# Reading an antibody interface on RaiA

An arginine on a β-strand, with glutamates and an isoleucine nearby, marked this site on the ribosome-associated translation inhibitor RaiA from Candidatus Wolfebacteria. Beside the strands ran a lysine-rich helix. The binder was an antibody Fv.

Target sequence: MDMQINIKATNLELTPAIREYIEIKIGSLKRFLKRFEDKSEIEVFVEIARTTRHHHKGNVFYAEVTFSIGKKIFRAEHSDWNIRVAIDRVKDKLQEEIKKYKETKLKITKLK

Starting binder: VH: QVQLQESGPGLVAPSQSLSITCTVSGFSYNPGGVNWVRQPPGKGLEWLGMIWSNGSTKYNSALKSRLSISKDNSKSQVFLKMNSLHTDDTARYYCARLQSFYLAYWGQGTTLTVSS VL: DIVLTQSPASLSASVGETVTITCRASGNIDVDLAWYQQKQGKSPQLLVYYVKYLADGVPSRFSGSGSGTQYSLKINSLQPEDFGSYYCQHSYDFPWTFGGGTKLEIK

Predicted starting complex, target first:
Amino acid sequence: MDMQINIKATNLELTPAIREYIEIKIGSLKRFLKRFEDKSEIEVFVEIARTTRHHHKGNVFYAEVTFSIGKKIFRAEHSDWNIRVAIDRVKDKLQEEIKKYKETKLKITKLK
Amino acid sequence: QVQLQESGPGLVAPSQSLSITCTVSGFSYNPGGVNWVRQPPGKGLEWLGMIWSNGSTKYNSALKSRLSISKDNSKSQVFLKMNSLHTDDTARYYCARLQSFYLAYWGQGTTLTVSS
Amino acid sequence: DIVLTQSPASLSASVGETVTITCRASGNIDVDLAWYQQKQGKSPQLLVYYVKYLADGVPSRFSGSGSGTQYSLKINSLQPEDFGSYYCQHSYDFPWTFGGGTKLEIK
Repeated sequence: MDMQINIKATNLELTPAIREYIEIKIGSLKRFLKRFEDKSEIEVFVEIARTTRHHHKGNVFYAEVTFSIGKKIFRAEHSDWNIRVAIDRVKDKLQEEIKKYKETKLKITKLK
Repeated sequence: QVQLQESGPGLVAPSQSLSITCTVSGFSYNPGGVNWVRQPPGKGLEWLGMIWSNGSTKYNSALKSRLSISKDNSKSQVFLKMNSLHTDDTARYYCARLQSFYLAYWGQGTTLTVSS
Repeated sequence: DIVLTQSPASLSASVGETVTITCRASGNIDVDLAWYQQKQGKSPQLLVYYVKYLADGVPSRFSGSGSGTQYSLKINSLQPEDFGSYYCQHSYDFPWTFGGGTKLEIK
């Protein structure tokens, strides 16, 4: 299974360092997606942004990740003071949701 | 924090068309995972459809022929359009945003009345 | 389309009681079921997802269960803030649909 990661940056420079950070962090989800699907490739959409307005002092950086496996859609978003922390939080949210989804299927089987 | 706000015409005559706008404020310049849900007065929730970041859409089967969802990334807006309005289309219209498969973030809704 | 049938359609209960609301699907929806709470005059709020996981800030007196075509939401020891309407919703296949709702009123 390979991940094709598409990154869009808005009001924020997509430096090589930030691109590499996204690819490593979001790419780490690949291990949790094995056994979901026999398909070889997943298309992942990442958006990172800096707000142009300071409505909420503190959390000026935004990250969002969306991907599909068959009919299943996983999406999360997070805002933070630090773009790398925002990316970390999105990865953690998606990892936990994948894990909960898998665990629920196992527990439903056992309850029968 | 991501916020959603609906705006629409309020009152529309039968047989005309509806356009309701969902403004996704704050941080998103490519709104995706946006769903439309309506609620007639005193009644339950009805899913209308959704749009993803790449522009793909899915629609309620019964309304598909009258319904379209589109977006304008430069304005961070998602649009619900519905043709050939009936009085039965009177409802509160919500936009809501996905966390995975569920609607975690909701706007306050906007009321549409279809009346002569 | 998968139809979700909630029961009861309405119910009256006192503070401190335990109630159960059911959601029956016309076909298998696996684990792709959520519950929403809507207080009068307000937008719906996510309560439960993936059948049994509580959304952030939802008290532990709420619990969800079920599998296949039969699902339940249980509210232990009702509080005044729990009165309102409850909707199940599936995301198993398109179109997504909501149940007809259950109105929970104070006795």

All structures and binding effects were computed, not measured, and may be mistaken. Numbering runs sequentially along each chain; binder residues are marked VH or VL, and all others belong to the target.

At the start, the VH loops lay across the strands, with CDR-H3 running along Ile73, Phe74 and Arg75 and reaching Glu97 on the helix. VL covered the helix from Lys100 to Ile108. Each candidate was compared with the parent sequence, the best design up to that point.

## Candidate 1

Changing VH glycine 33 to tryptophan likely made the binder tighter. Lacking a side chain, this CDR-H1 glycine had only grazed Arg75. The tryptophan packed against Thr66, Ile73 and Arg75 and hydrogen-bonded to Glu64. Its broad ring probably covered strand surface that had been left bare, outweighing a few contacts lost elsewhere. The edit entered the parent sequence.

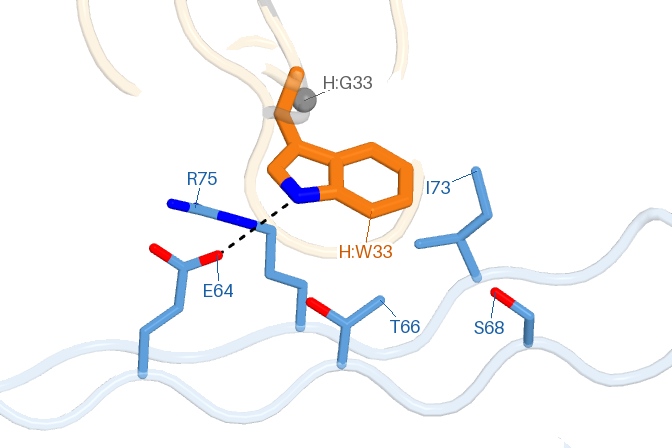
VH glycine 33 to tryptophan, with the old residue gray, the new one orange, and target Glu64, Thr66, Ser68, Ile73 and Arg75 blue. Here and below, any dashes link polar atoms that lie close in one sampled model; a bond that most other predictions lack is treated as absent in the text.

## Candidate 2

For the VH glutamine 99 to glycine variant, predicted affinity stayed level. The CDR-H3 glutamine had hydrogen-bonded to Glu97, whereas glycine merely brushed Arg75. That bond seemed dispensable, perhaps because other CDR-H3 residues also reached Glu97. The parent sequence was unchanged.

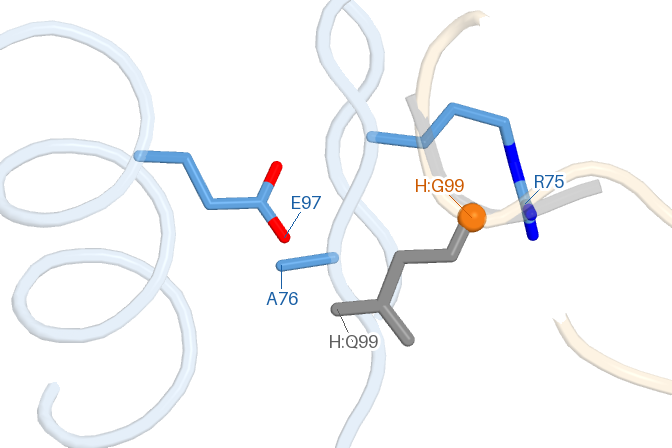
VH glutamine 99 to glycine, near target Arg75, Ala76 and Glu97.

## Candidate 3

The edits were VH glutamine 99 to glycine, VH phenylalanine 101 to asparagine, VL lysine 52 to leucine and VL tyrosine 53 to phenylalanine. The modelled hold on the target tightened.

VH Asn101 gave up the phenylalanine's packing on Lys72, Ile73, Phe74 and Tyr101, but its backbone hydrogen-bonded to that of Ile73. In CDR-L2, VL Leu52 packed on Thr104 and Lys107, replacing a positive charge poorly suited to this lysine-rich helix. VL Phe53 still leaned on Lys100 but lost the hydrogen bond to Glu103. Since the glycine edit alone had been neutral, the gain probably involved the others, whose shares could not be separated. All four were carried forward.

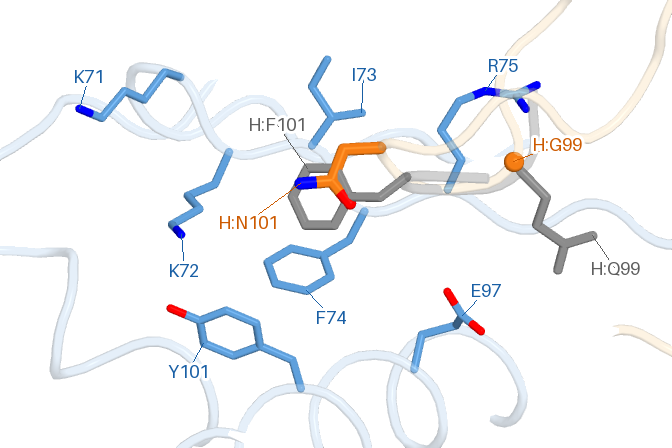
VH phenylalanine 101 to asparagine and glutamine 99 to glycine, with target Lys71 through Arg75, Glu97 and Tyr101.

## Candidate 4

Changing VH asparagine 54 to arginine left predicted affinity unchanged. The CDR-H2 asparagine had hardly reached Glu43 and Phe45; arginine formed a salt bridge with the former and packed on the latter. Exposed salt bridges often barely repay the cost of shedding water and ordering a long side chain, which may have applied here. The edit was not kept.

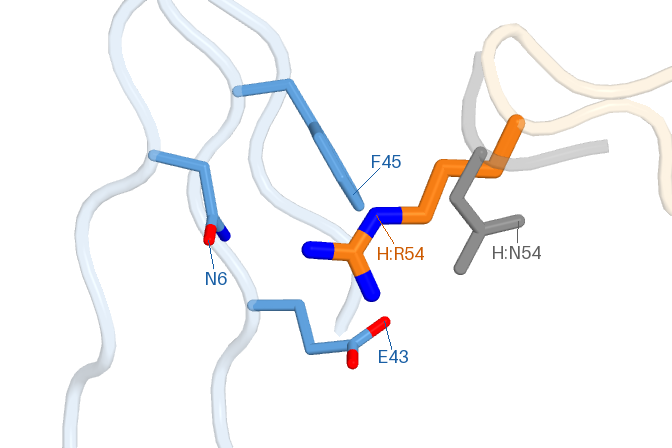
VH asparagine 54 to arginine, near target Asn6, Glu43 and Phe45.

## Candidate 5

Changing VH valine 34 to isoleucine likely made the binder neither tighter nor looser. Neither CDR-H1 side chain made lasting contact with RaiA. Indirect shifts, including a new hydrogen bond from VH Ser28 to Glu47 and lost packing of VH Tyr29 on Ala49, brought no net benefit. The parent sequence stood.

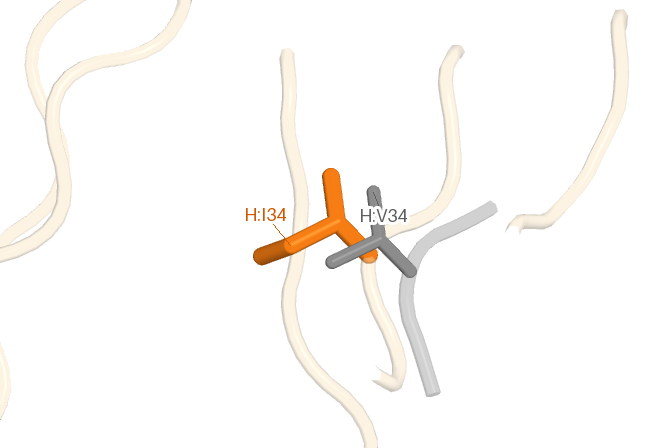
VH valine 34 to isoleucine, with no target residue near enough to draw.

## Candidate 6

For the variant combining VH tryptophan 33 to glycine, VH asparagine 54 to aspartate, VL valine 31 to isoleucine and VL tyrosine 92 to histidine, predicted affinity fell sharply.

VH Gly33 lost the ring's packing on Phe45, Thr66, Ile73 and Arg75, and VH Asp54 put negative charge near Glu43. VL Ile31 added contact with Ile108, while VL His92 stayed as peripheral as the tyrosine. Candidate 1 made the missing tryptophan a likely culprit, though repulsion could have contributed. The set was dropped.

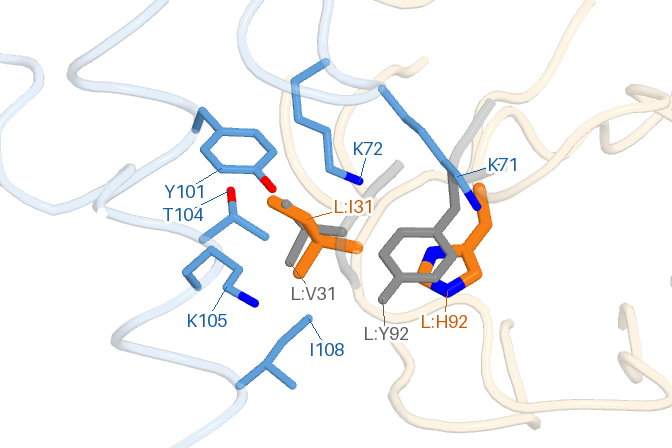
VL valine 31 to isoleucine and tyrosine 92 to histidine, with target Lys71, Lys72, Tyr101, Thr104, Lys105 and Ile108.

## Candidate 7

The edit was VH tryptophan 33 to arginine, and the modelled hold became far looser. Of the tryptophan's packing partners, arginine kept only Arg75, whose positive charge it now faced. VH Arg97 also lost its salt bridge with Glu64, and VH Leu98 its backbone hydrogen bond to Arg75. Size alone apparently did not suffice where an uncharged aromatic surface had fitted. Tryptophan stayed.

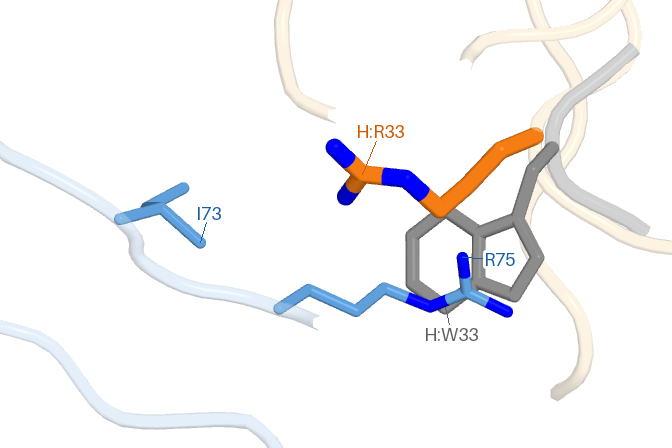
VH tryptophan 33 to arginine near target Ile73 and Arg75, with the old binder overlaid on the new pose.

## Candidate 8

Together, VH tyrosine 29 to glutamine, tryptophan 33 to glutamine, serine 100 to lysine and asparagine 101 to glycine lowered predicted affinity.

In CDR-H1, VH Gln29 kept only Thr10 from the tyrosine's wider contacts, which had included Ala49 and Thr51, and VH Gln33 kept only Arg75. VH Lys100 lost the serine's hydrogen bonds to Glu97 and the Arg75 backbone. VH Gly101 traded the backbone bond with Ile73 for one to Glu97. With both loops disturbed, no single edit could be blamed, and none was kept.

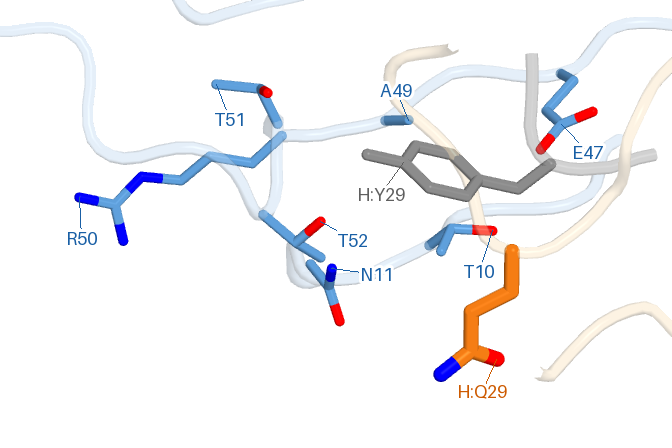
VH tyrosine 29 to glutamine, with target Thr10, Asn11, Glu47 and Ala49 through Thr52.

## Candidate 9

Combining VH tyrosine 29 to glutamine, VH tryptophan 52 to tyrosine, VL aspartate 30 to glutamate and VL aspartate 32 to glutamate likely left binding about as tight as before.

VH Gln29 again shed contacts, and VH Tyr52, like the tryptophan, only skimmed Ser68. In CDR-L1, VL Glu30 let go of Lys72 and Tyr101 but kept the salt bridge with Lys105, while VL Glu32 still paired with Lys72. Keeping the negative charges may have mattered more than their exact reach. VH Tyr29 also looked replaceable, unless another edit compensated. The parent sequence remained.

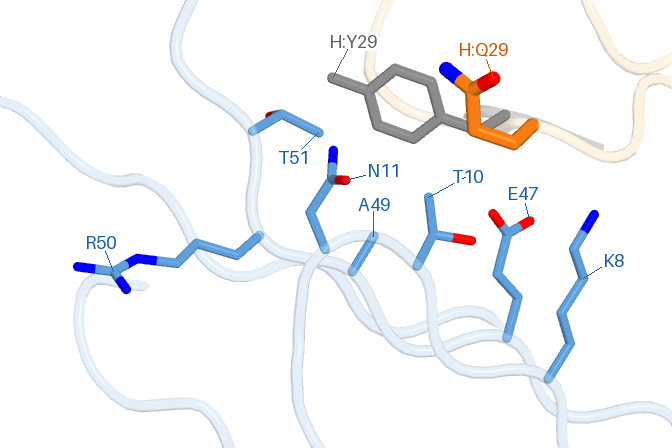
VH tyrosine 29 to glutamine, with target Lys8, Thr10, Asn11, Glu47 and Ala49 through Thr51.

## Candidate 10

For the variant with VH serine 100 to leucine, VL aspartate 32 to glycine, VL leucine 52 to glutamate and VL tyrosine 92 to arginine, predicted affinity dropped steeply.

VH Leu100 packed on Ala76 and Glu97 but could not supply the serine's hydroxyl bonds. VL Gly32 lost the salt bridge with Lys72, and VL Arg92 hardly met Lys71. VL Glu52 gained a salt bridge with Lys107, yet this did not rescue the set. The lost polar contacts plausibly shared the blame, and the edits were discarded.

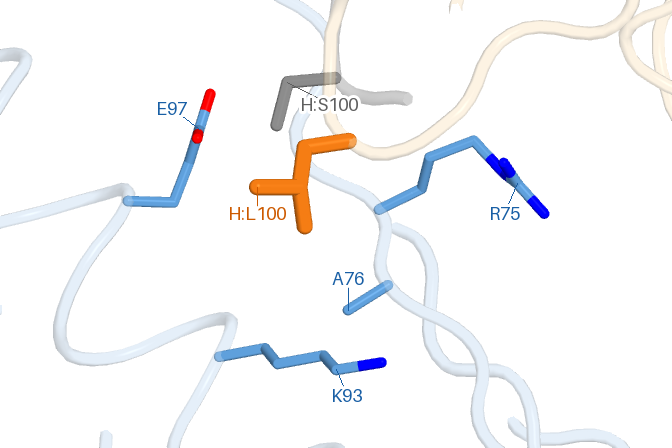
VH serine 100 to leucine near target Arg75, Ala76, Lys93 and Glu97, with the old binder overlaid on the new pose.

## Candidate 11

The edits were VH serine 28 to phenylalanine, VH asparagine 54 to arginine, VH glycine 99 to arginine and VL valine 51 to alanine. The computed hold was much looser.

VH Phe28 reached Thr51, VH Arg54 packed on Phe45, and VH Arg99 formed a salt bridge with Glu97. However, the shorter VL Ala51 withdrew from Thr104, and both VH Leu98 and VH Asn101 lost contacts with Ile73. The new contacts may have come at the expense of CDR-H3's seating on the strand. Nothing was carried forward.

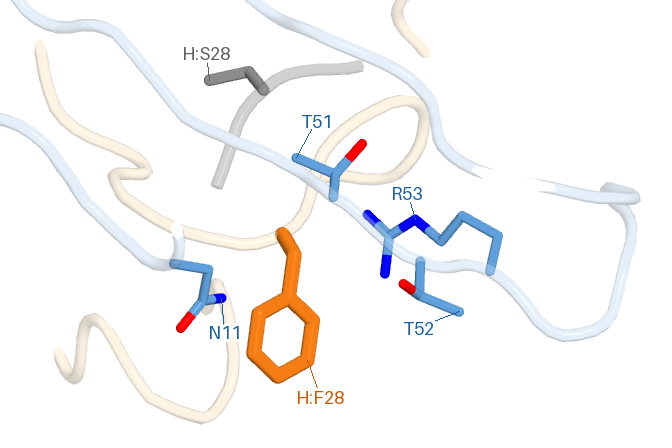
VH serine 28 to phenylalanine near target Asn11, Thr51, Thr52 and Arg53, with the old binder overlaid on the new pose.

## Candidate 12

Changing VH glycine 32 to serine kept predicted affinity where it was. Neither residue engaged the target steadily. Nearby in CDR-H1, VH Asn30 gained a hydrogen bond to Glu64 and VH Tyr29 left Thr10, apparently an even exchange. Glycine was retained.

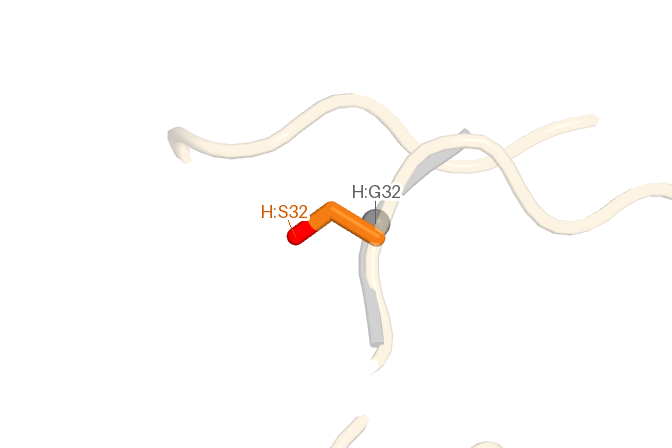
VH glycine 32 to serine, with no target residue near enough to draw.

## Candidate 13

Changing VL phenylalanine 94 to tyrosine likely made the binder tighter. The direct contacts did not explain this: the CDR-L3 phenylalanine had grazed Lys71, and tyrosine only grazed Ile73. VH Trp52, however, now packed on Phe45 and Ser68, so the added hydroxyl may have helped by repositioning residues between the chains. The edit joined the parent sequence.

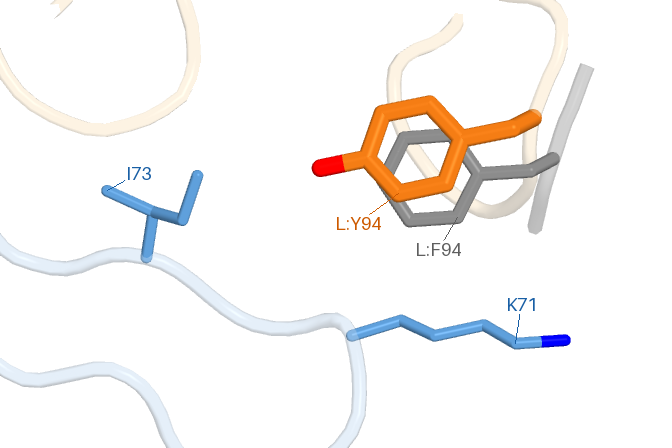
VL phenylalanine 94 to tyrosine, near target Lys71 and Ile73.

## Candidate 14

For the VH tyrosine 102 to arginine variant, predicted affinity held steady. A hydrogen bond from this CDR-H3 position to Glu97 became a salt bridge, while VL Tyr50 and VL Phe53 lost some packing. Glu97 seemed to accept either donor, with no net reward for charge. Tyrosine remained.

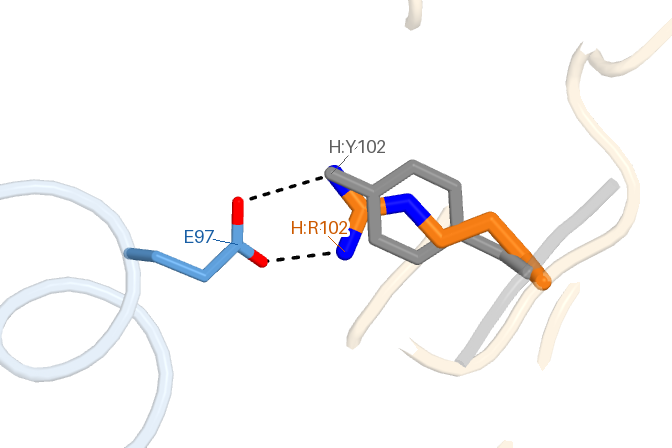
VH tyrosine 102 to arginine, beside target Glu97.

## Candidate 15

The edits were VH tryptophan 52 to leucine, VH asparagine 54 to arginine, VH glycine 99 to arginine and VL tyrosine 92 to histidine. The modelled hold loosened.

VH Arg54 and VH Arg99 formed salt bridges with Glu43 and Glu97, respectively, and VL His92 remained marginal. But VH Leu52 lost the packing on Phe45 and Ser68, and VH positions 33 and 54 also left Phe45. Uncovering that aromatic patch may have cost more than the charge pairs returned. The set was not adopted.

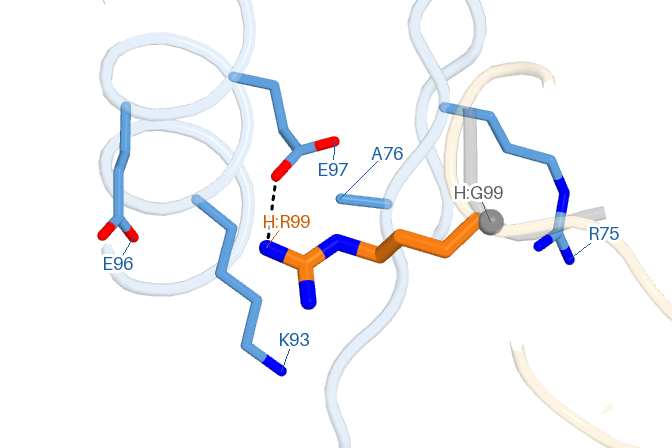
VH glycine 99 to arginine, with target Arg75, Ala76, Lys93, Glu96 and Glu97.

## Candidate 16

Together, VH arginine 97 to tyrosine, VH glycine 99 to tyrosine, VL valine 31 to threonine and VL tyrosine 49 to aspartate greatly lowered predicted affinity.

In CDR-H3, VH Tyr97 turned to Glu77, giving up the arginine's salt bridge with Glu64 and hydrogen bond to Tyr62, while VH Tyr99 packed on Glu97. VL Thr31 lost Tyr101 and Lys105. In the framework, VL Asp49 paired with Lys100 but sat near the like charge of Glu97. Damage on both strands and helix could have contributed. The parent sequence was kept.

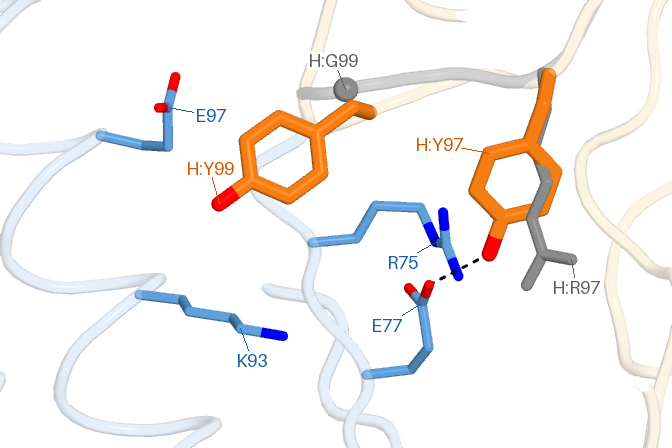
VH arginine 97 to tyrosine and glycine 99 to tyrosine near target Arg75, Glu77, Lys93 and Glu97, with the old binder overlaid on the new pose.

## The resulting design

Candidate 13 was the best overall, predicted to bind far better than the start, with a confidently modelled interface. It carried VH Trp33, Gly99 and Asn101, and VL Leu52, Phe53 and Tyr94.

Final binder: VH: QVQLQESGPGLVAPSQSLSITCTVSGFSYNPGWVNWVRQPPGKGLEWLGMIWSNGSTKYNSALKSRLSISKDNSKSQVFLKMNSLHTDDTARYYCARLGSNYLAYWGQGTTLTVSS VL: DIVLTQSPASLSASVGETVTITCRASGNIDVDLAWYQQKQGKSPQLLVYYVLFLADGVPSRFSGSGSGTQYSLKINSLQPEDFGSYYCQHSYDYPWTFGGGTKLEIK

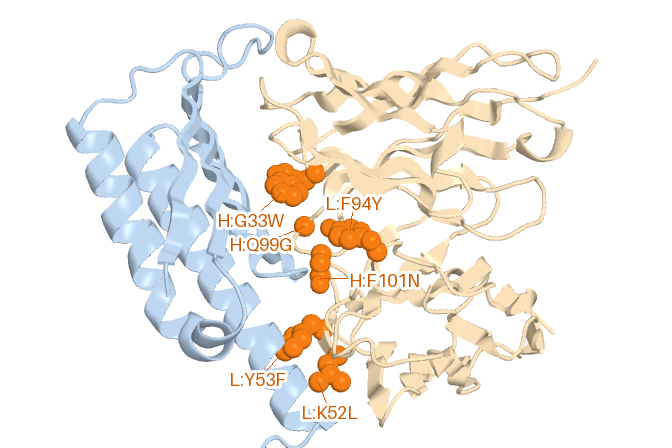
The final complex, with the target pale blue, the binder pale orange and side chains that differ from the start as orange spheres.

## What RaiA asked of a binder

The predictions most clearly favored a broad, uncharged aromatic at VH position 33, with tryptophan covering Phe45, Thr66, Ile73 and Arg75. They also favored tyrosine at VL position 94, perhaps through improved packing of VH Trp52.

Other preferences rested on grouped edits and were less certain. CDR-H3 did best with VH Arg97 paired to Glu64, a small hydroxyl at VH Ser100 linking Arg75 and Glu97, and the backbones of VH Leu98 and Asn101 bonded to the strand. The predictions leaned toward acids at VL positions 30 and 32, facing Lys72 and Lys105, and nonpolar side chains at VL positions 31, 51, 52 and 53 along the helix.

They argued against arginine at VH position 33, against stripping the packing from Phe45, and, more tentatively, against bulk at VH positions 99 and 100. Extra salt bridges to Glu43 or Glu97 brought no predicted gain alone and did not make up for lost packing.